# Nanobody substitutions against bacterial ribonuclease P protein

The nanobody covers a surface of the bacterial ribonuclease P protein component where helices meet strands and short loops. Hydrophobic side chains lie there alongside arginine and lysines. All structures and outcomes here are computed, and none comes from a binding measurement.

Target sequence: MTAFSFKKEDRLLKRYEFIEIFTSGKTVHSSCFLAGIKKNRKERIRLGITVSKKVGKAARRNRIKRHVREFFRLHRDNLSNCWDINVIAKKKAVNASPAELERSLAELFHKSSREFPSDRQ

Starting nanobody: QVQLQESGGGLVQPGGSLRLSCAASGSIKDLDIVGWYRQAPGKQREPVAISYDSDDTDYAEPVKGRFTISRDNAQNKVYLQMNSLKPEDTAVYYCWLLLVPTGAQSWGQGTQVTVSS

Modelled complex:
């Protein structure tokens, strides 16, 4: 399990921050993913990715994580305010094609933008 | 709709142990992400232990090594074994559930744990 904003693998503290996003922030979902989203004041996006072992084997889980990170990297500049976002993979993600994953992530981020209208407000 | 009910709280002396239980009922196929939170008087509710799967758990630093979360997926129950209890563990303890397919969350009503001599 990898936390976006922390380099060291203190998983208790990092995953705690990600779960808190669900309990105090807003939740959106798409066909392959669930996301918790909370505005932050750190002038950067912090991404957490949760793919539990019950979703699939390690190679499959790592594939999903790579797609999520790459999507974030390519679309980061479209976000005006910084978010803490925790993306949780659903079981459907394990066998989804790259196109399905990208479409599901795009839907997820579109819904996220509606919950937090962009830029200065 | 999922309902959560905690039990097992009580009064215990420092150094003692308690085991909390949480029963999930209602429209639930499988437990997904479950956990225990606590809220001491005058403080914000904070996570204590989170279970992502039976062998994938996280703990808050103050309880690491003393508390163990576990689950029984067949009976839809979640447990928190609390050992070496300290006065600062005094709080209302809440069971929490997140269903991943929908994002639906459920909270129990809480069970009081009081650690005092």
């Amino acid at each position: 399990m990898t936390a976006f904003s922390f380099k060291k693998e203190d998983r208790l503290l990092k995953r705690y921050e990600f779960i808190e996003i669900f309990t105090s922030g807003k939740t959106v979902h798409s066909s392959c993913f669930l996301a918790g989203i909370k505005k932050n004041r750190k002038e950067r996006i912090r991404l957490g990715i949760t793919v539990s072992k019950k979703v699939g084997k390690a190679a499959r889980r790592n594939r999903i994580k790579r797609h999520v990170r790459e999507f974030f990297r390519l679309h980061r500049d479209n976000l005006s305010n910084c978010w803490d976002i925790n993306v949780i993979a659903k079981k459907k993600a394990v066998n989804a094609s790259p196109a399905e994953l990208e479409r599901s992530l795009a839907e997820l981020f579109h819904k996220s933008s509606r919950e937090f209208p962009s830029d200065r407000q | 709709q999922v309902q959560l009910q905690e039990s097992g709280g009580g009064l215990v002396q420092p150094g003692g142990s308690l085991r909390l239980s949480c029963a999930a009922s209602g429209s639930i196929k499988d437990l997904d992400i479950v956990g225990w939170y606590r809220q001491a008087p005058g403080k914000q509710r904070e996570p204590v232990a989170i279970s992502y799967d039976s062998d994938d758990t996280d703990y808050a630093e103050p309880v690491k090594g003393r508390f163990t979360i576990s689950r029984d997926n067949a009976q839809n129950k979640v447990y928190l074994q609390m050992n070496s209890l300290k006065p600062e563990d005094t709080a209302v303890y809440y069971c929490w559930l997140l269903l991943v397919p929908t994002g639906a969350q459920s909270w129990g009503q809480g069970t009081q744990v009081t650690v005092s001599s």

Residues are numbered sequentially along each chain, without an antibody numbering scheme. Substitutions are always in the binder, and CDR1 to CDR3 are its binding loops. Each design is compared with the current lead, initially the starting nanobody.

## L98F and L99F

Problem: What happens when two CDR3 leucines become phenylalanines?

Solution: The modelled interaction gets much weaker, with no reliable binding arrangement. In the lead, binder Leu98 rests against target Phe22 and Leu34, while binder Leu99 only grazes Leu34. The rigid rings may fit poorly, though either could be responsible.

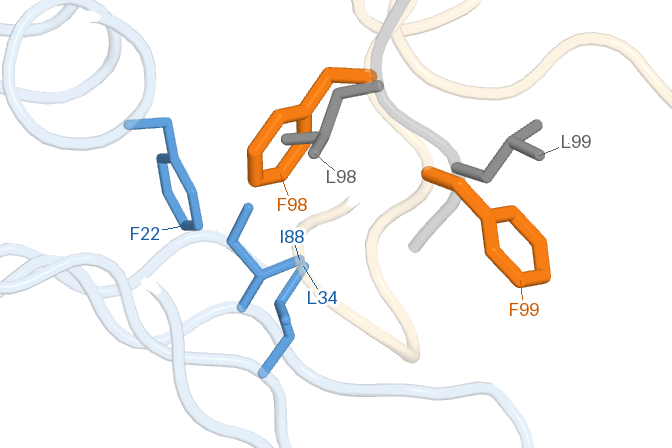
L98F and L99F overlaid on the earlier pose near Phe22, Leu34 and Ile88, with old side chains gray, new ones orange and target residues blue. Only one of the repeated predictions is pictured each time, with dashes for its possible hydrogen bonds; the description keeps to bonds found in a majority of the models.

## I50F and L98G

Problem: How does a CDR2 phenylalanine fare alongside a CDR3 glycine?

Solution: A large loss is predicted, and the binder's placement becomes uncertain. Glycine removes the side chain that meets target Phe22 and Leu34. Phenylalanine may also crowd target Tyr16 and Ile19, which binder Ile50 contacts.

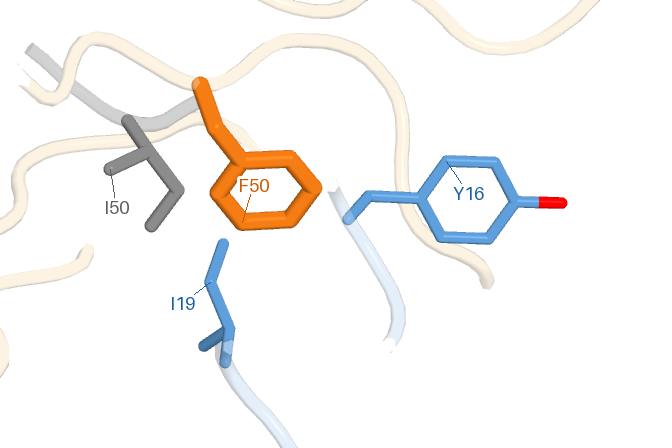
I50F beside target Tyr16 and Ile19.

## D58M and T102E

Problem: What follows from removing an acid in CDR2 and adding one in CDR3?

Solution: The pair is expected to reduce affinity. Binder Met58 still lies against target Arg15 and Tyr16 but cannot form aspartate's salt bridge to Arg15, a plausible cost. Binder Glu102 only brushes target His29, and new hydrogen bonds from binder Asp53 do not compensate.

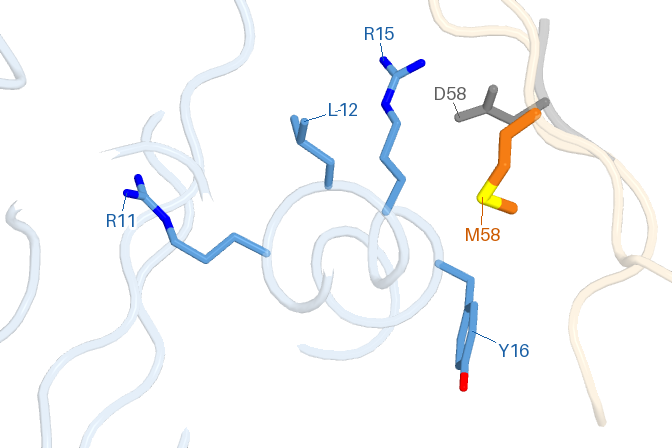
D58M with target Arg11, Leu12, Arg15 and Tyr16.

## D55Q and T102Y

Problem: How do glutamine in CDR2 and tyrosine in CDR3 compare with the lead?

Solution: The modelled interaction gets weaker. Neutral glutamine gives up binder Asp55's salt bridge to target Lys53, which may explain the decline. Despite its size, binder Tyr102 hardly reaches target His29.

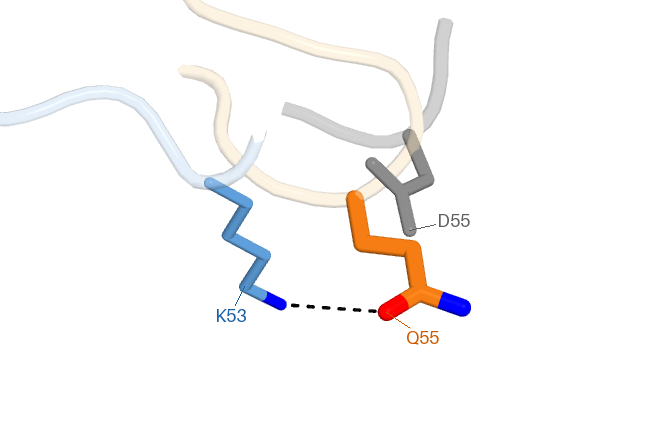
D55Q beside target Lys53.

## P101D and T102N

Problem: What do aspartate and asparagine do at adjacent CDR3 positions?

Solution: They bring a predicted gain, and this design becomes the current lead. Binder position 101 keeps its backbone hydrogen bond to target Lys90 and adds one to His29, while binder Asn102 stays peripheral. Replacing proline frees a backbone NH and relaxes the loop, which may outweigh losses elsewhere, including the salt bridge to target Lys53. Neither substitution is tested alone.

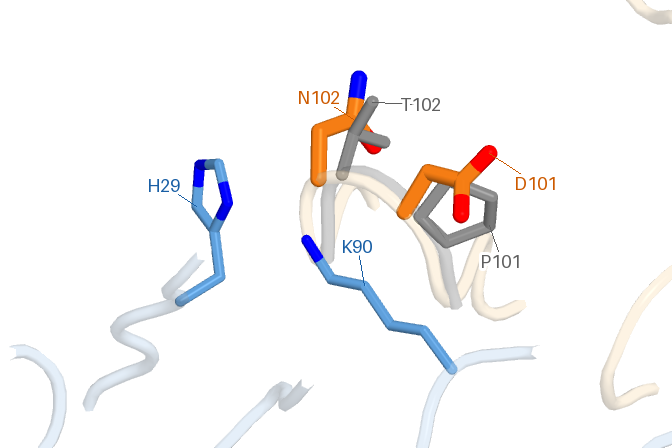
P101D and T102N with target His29 and Lys90.

## S54D and A104M

Problem: What comes of aspartate in CDR2 with methionine in CDR3?

Solution: Predicted affinity is essentially unchanged, so neither is kept. Both positions lack lasting target contact before and after, and contact shifts elsewhere bring no net benefit.

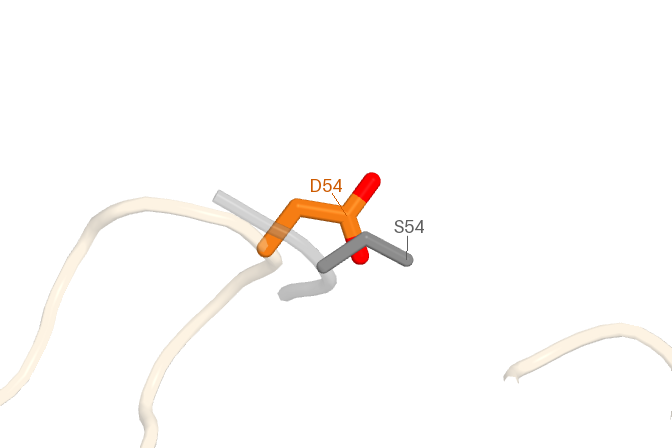
S54D, with no target residue near enough to draw.

## Y52W and N102H

Problem: What is the effect of tryptophan in CDR2 and histidine in CDR3?

Solution: The result is a predicted loss. Binder Trp52 keeps tyrosine's contacts with target Arg15, Ile19 and Thr50 and adds Phe18, but loses the hydrogen bond to the Tyr16 backbone. That bond may matter more than extra surface. Binder His102 only skims target His29, and a salt bridge from binder Glu61 to target Lys14 disappears.

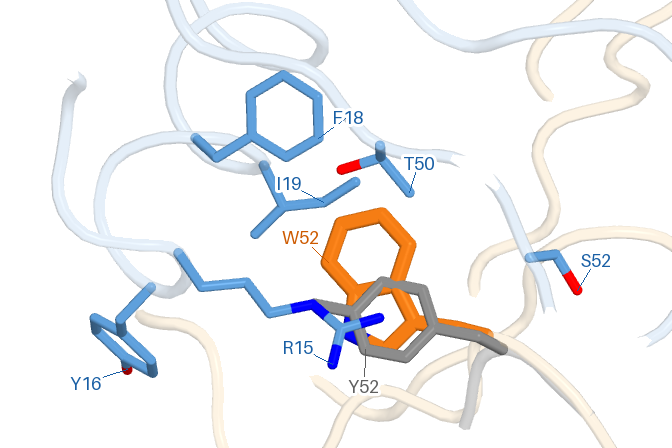
Y52W among target Arg15, Tyr16, Phe18, Ile19, Thr50 and Ser52.

## L31I and S54D

Problem: How does the CDR2 aspartate fare when paired with isoleucine in CDR1?

Solution: The modelled interaction gets stronger, making this the current lead. Where leucine only grazed target Lys54, binder Ile31 nestles against Lys54 and Lys91. Binder Asp54 now touches target Lys54, and binder Asp30 gains a salt bridge to Lys91, although binder Asp32 loses its bridge to Lys54. Since S54D brought no gain alongside A104M, the branched isoleucine may help seat the loops against the lysines.

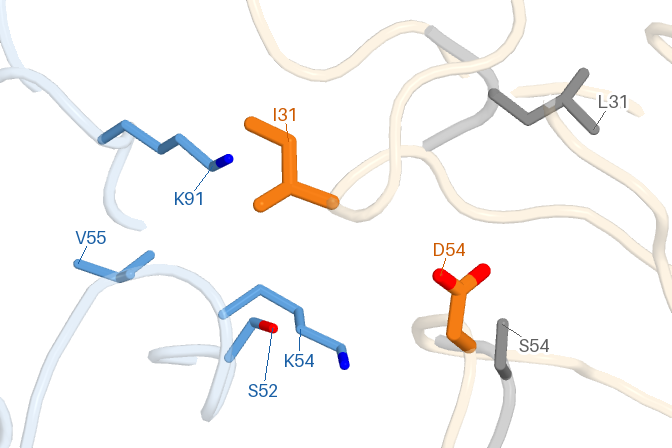
L31I and S54D, old binder overlaid, with target Ser52, Lys54, Val55 and Lys91.

## V100W and N102Q

Problem: What happens when two CDR3 side chains grow?

Solution: Affinity is expected to fall sharply, and no dependable complex emerges. Binder Val100 sits against target Ile88 and Lys90, where tryptophan may be too bulky. Glutamine, replacing a residue at the edge of target His29 and Leu34, could also contribute.

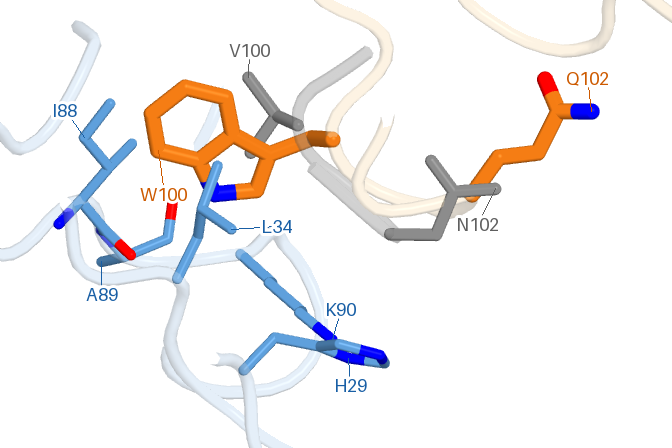
V100W and N102Q overlaid on the earlier pose near target His29, Leu34, Ile88, Ala89 and Lys90.

## D55Q and L98W

Problem: What does glutamine in CDR2 do together with tryptophan in CDR3?

Solution: The predicted loss is large, leaving the binding mode unresolved. Binder Asp55, now paired with target Lys54, loses its charge, while tryptophan probably crowds target Phe22 and Leu34. The earlier D55Q design suffered less, which points tentatively to tryptophan.

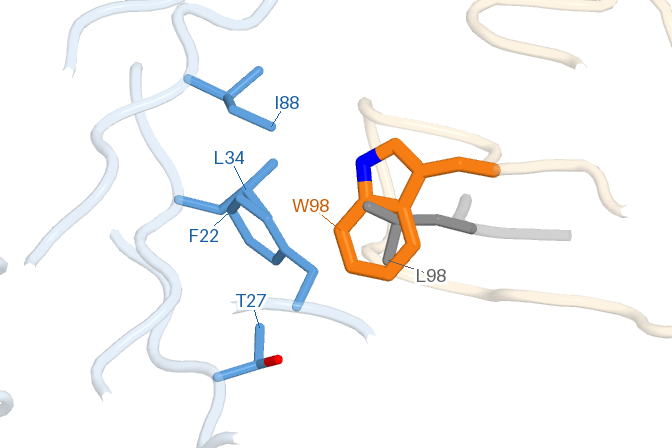
L98W with target Phe22, Thr27, Leu34 and Ile88.

## W96S and G103N

Problem: How does CDR3 respond to a smaller residue at 96 and a larger one at 103?

Solution: The modelled interaction weakens greatly, with no trustworthy placement. Serine cannot replace the broad ring that binder Trp96 lays on target Ile19 and Thr23. Asparagine may also restrict the loop where glycine passes target Thr27 and Leu34.

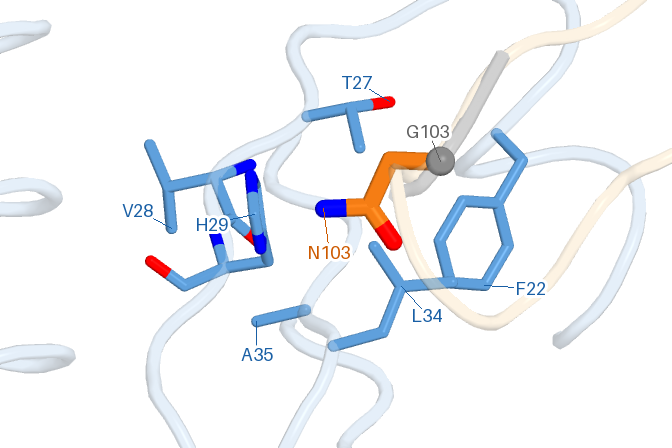
G103N overlaid on the earlier pose near target Phe22, Thr27, His29 and Leu34.

## I31Y and L98A

Problem: What results from tyrosine in CDR1 and alanine in CDR3?

Solution: This pair is expected to reduce affinity greatly, and its position on the target is uncertain. Alanine is probably too short to span target Phe22 and Leu34, and tyrosine may disturb isoleucine's fit against target Lys54 and Lys91.

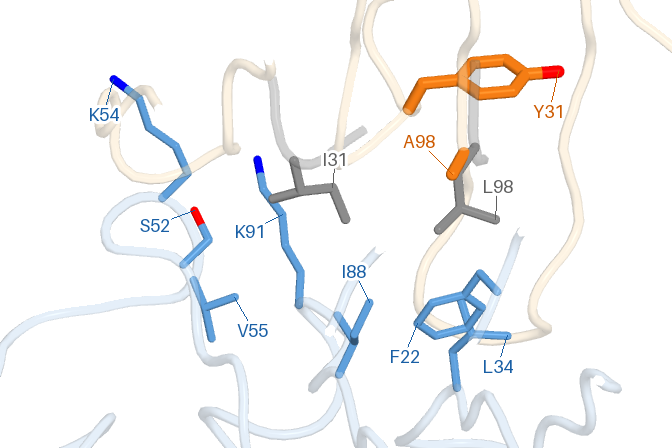
I31Y and L98A overlaid on the earlier pose near target Phe22, Leu34, Lys54 and Lys91.

## V100I and N102D

Problem: What do isoleucine and aspartate change in CDR3?

Solution: The modelled interaction holds steady, and the current lead stays. Binder Ile100 preserves valine's contacts with target Ile88 and Lys90, suggesting room for one more carbon. Binder Asp102 remains marginal, while binder Gln105 gains a hydrogen bond to target Thr27.

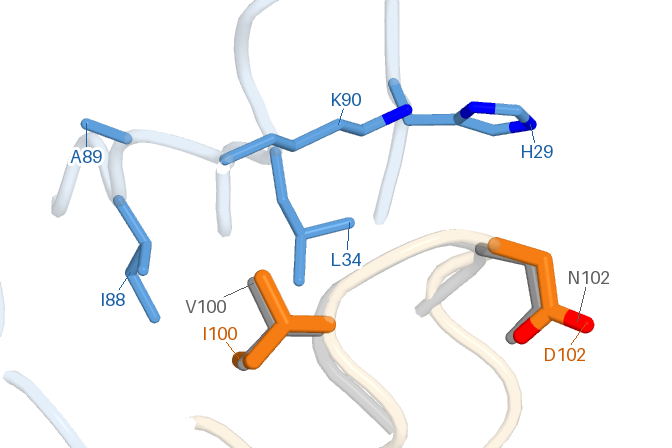
V100I and N102D with target His29, Leu34, Ile88, Ala89 and Lys90.

## L98P and V100I

Problem: How does that isoleucine fare with proline two positions earlier?

Solution: A large predicted loss follows, without a credible bound structure. Isoleucine was just tolerated, so proline is the likelier cause. It constrains the backbone and lacks leucine's reach toward target Phe22 and Leu34.

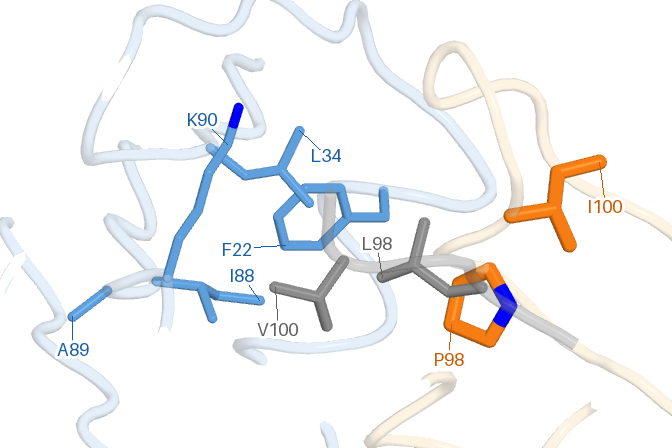
L98P and V100I overlaid on the earlier pose near target Phe22, Leu34, Ile88 and Lys90.

## D30E and N102Q

Problem: What happens when a CDR1 acid and a CDR3 amide each lengthen by one carbon?

Solution: The modelled interaction gets far weaker. Binder Glu30 keeps the salt bridge to target Lys91 and adds one to Lys54, while binder Gln102 scarcely touches target His29. Binder Ile31 loses contact with target Lys91, and binder Tyr52 trades its bond to the target Tyr16 backbone for one to Arg15. These shifts do not clearly explain so large a drop.

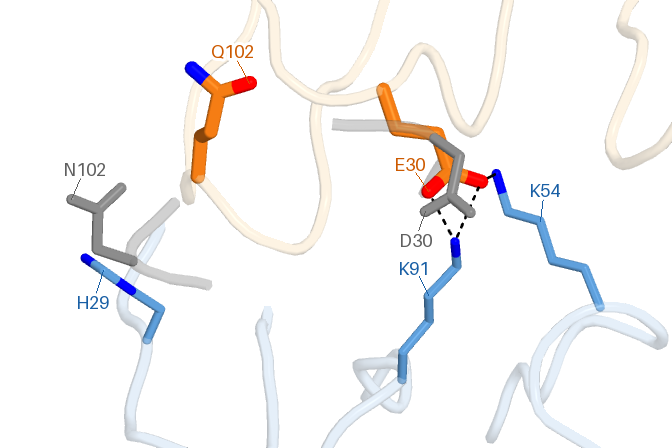
D30E and N102Q with target His29, Lys54 and Lys91.

## Y52T and D56Q

Problem: What is the effect of threonine and glutamine in CDR2?

Solution: They are expected to reduce affinity. Binder Thr52 still touches target Arg15 but loses Ile19 and the Tyr16 backbone bond. At binder position 56, the salt bridge to target Arg15 becomes a hydrogen bond. Either loss could account for the result.

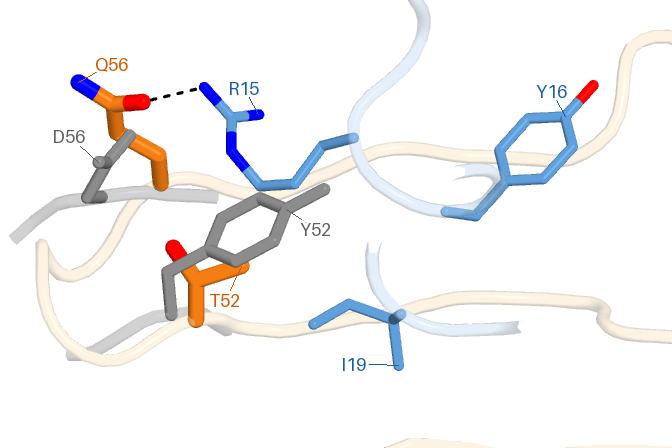
Y52T and D56Q with target Arg15, Tyr16 and Ile19.

## The resulting design

The best design carries L31I, S54D, P101D and T102N. Its predicted interaction is much stronger than the starting nanobody's, with moderate confidence in the modelled interface.

Final nanobody: QVQLQESGGGLVQPGGSLRLSCAASGSIKDIDIVGWYRQAPGKQREPVAISYDDDDTDYAEPVKGRFTISRDNAQNKVYLQMNSLKPEDTAVYYCWLLLVDNGAQSWGQGTQVTVSS

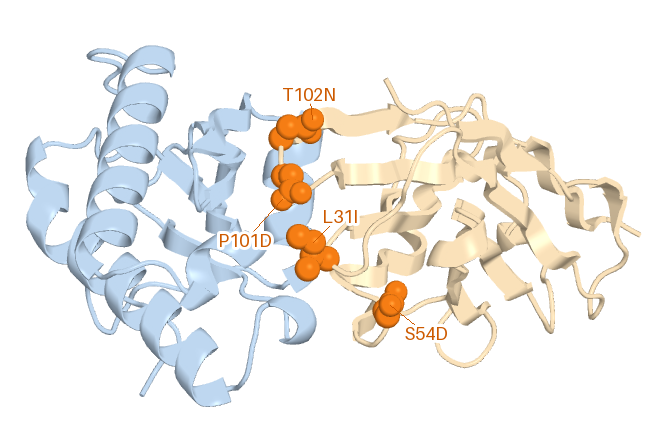
The final complex, target pale blue and binder pale orange, with substituted side chains as orange spheres.

## What the target wants

Because substitutions come in pairs, single-position preferences are inferences. The predictions favor a closely fitted hydrophobic center: binder Leu98 on target Phe22 and Leu34, binder Trp96 on target Ile19 and Thr23, and valine or isoleucine at binder position 100 against target Ile88 and Lys90.

Around it, they favor binder aspartates at 30, 55 and 56, paired with target Lys91, Lys54 and Arg15 respectively. Binder Ile31 and Asp54 suit the lysine patch together, binder Tyr52 supplies both a ring and a hydrogen bond to the target Tyr16 backbone, and binder Asp101 with Asn102 supports backbone bonding to target Lys90.

The predictions argue against replacing binder Leu98, shrinking Trp96, putting tryptophan at 100 or neutralizing the salt-bridging aspartates. Position 102 makes little contact, yet its larger replacements appear only in designs with predicted losses, so a short polar side chain is the safer choice.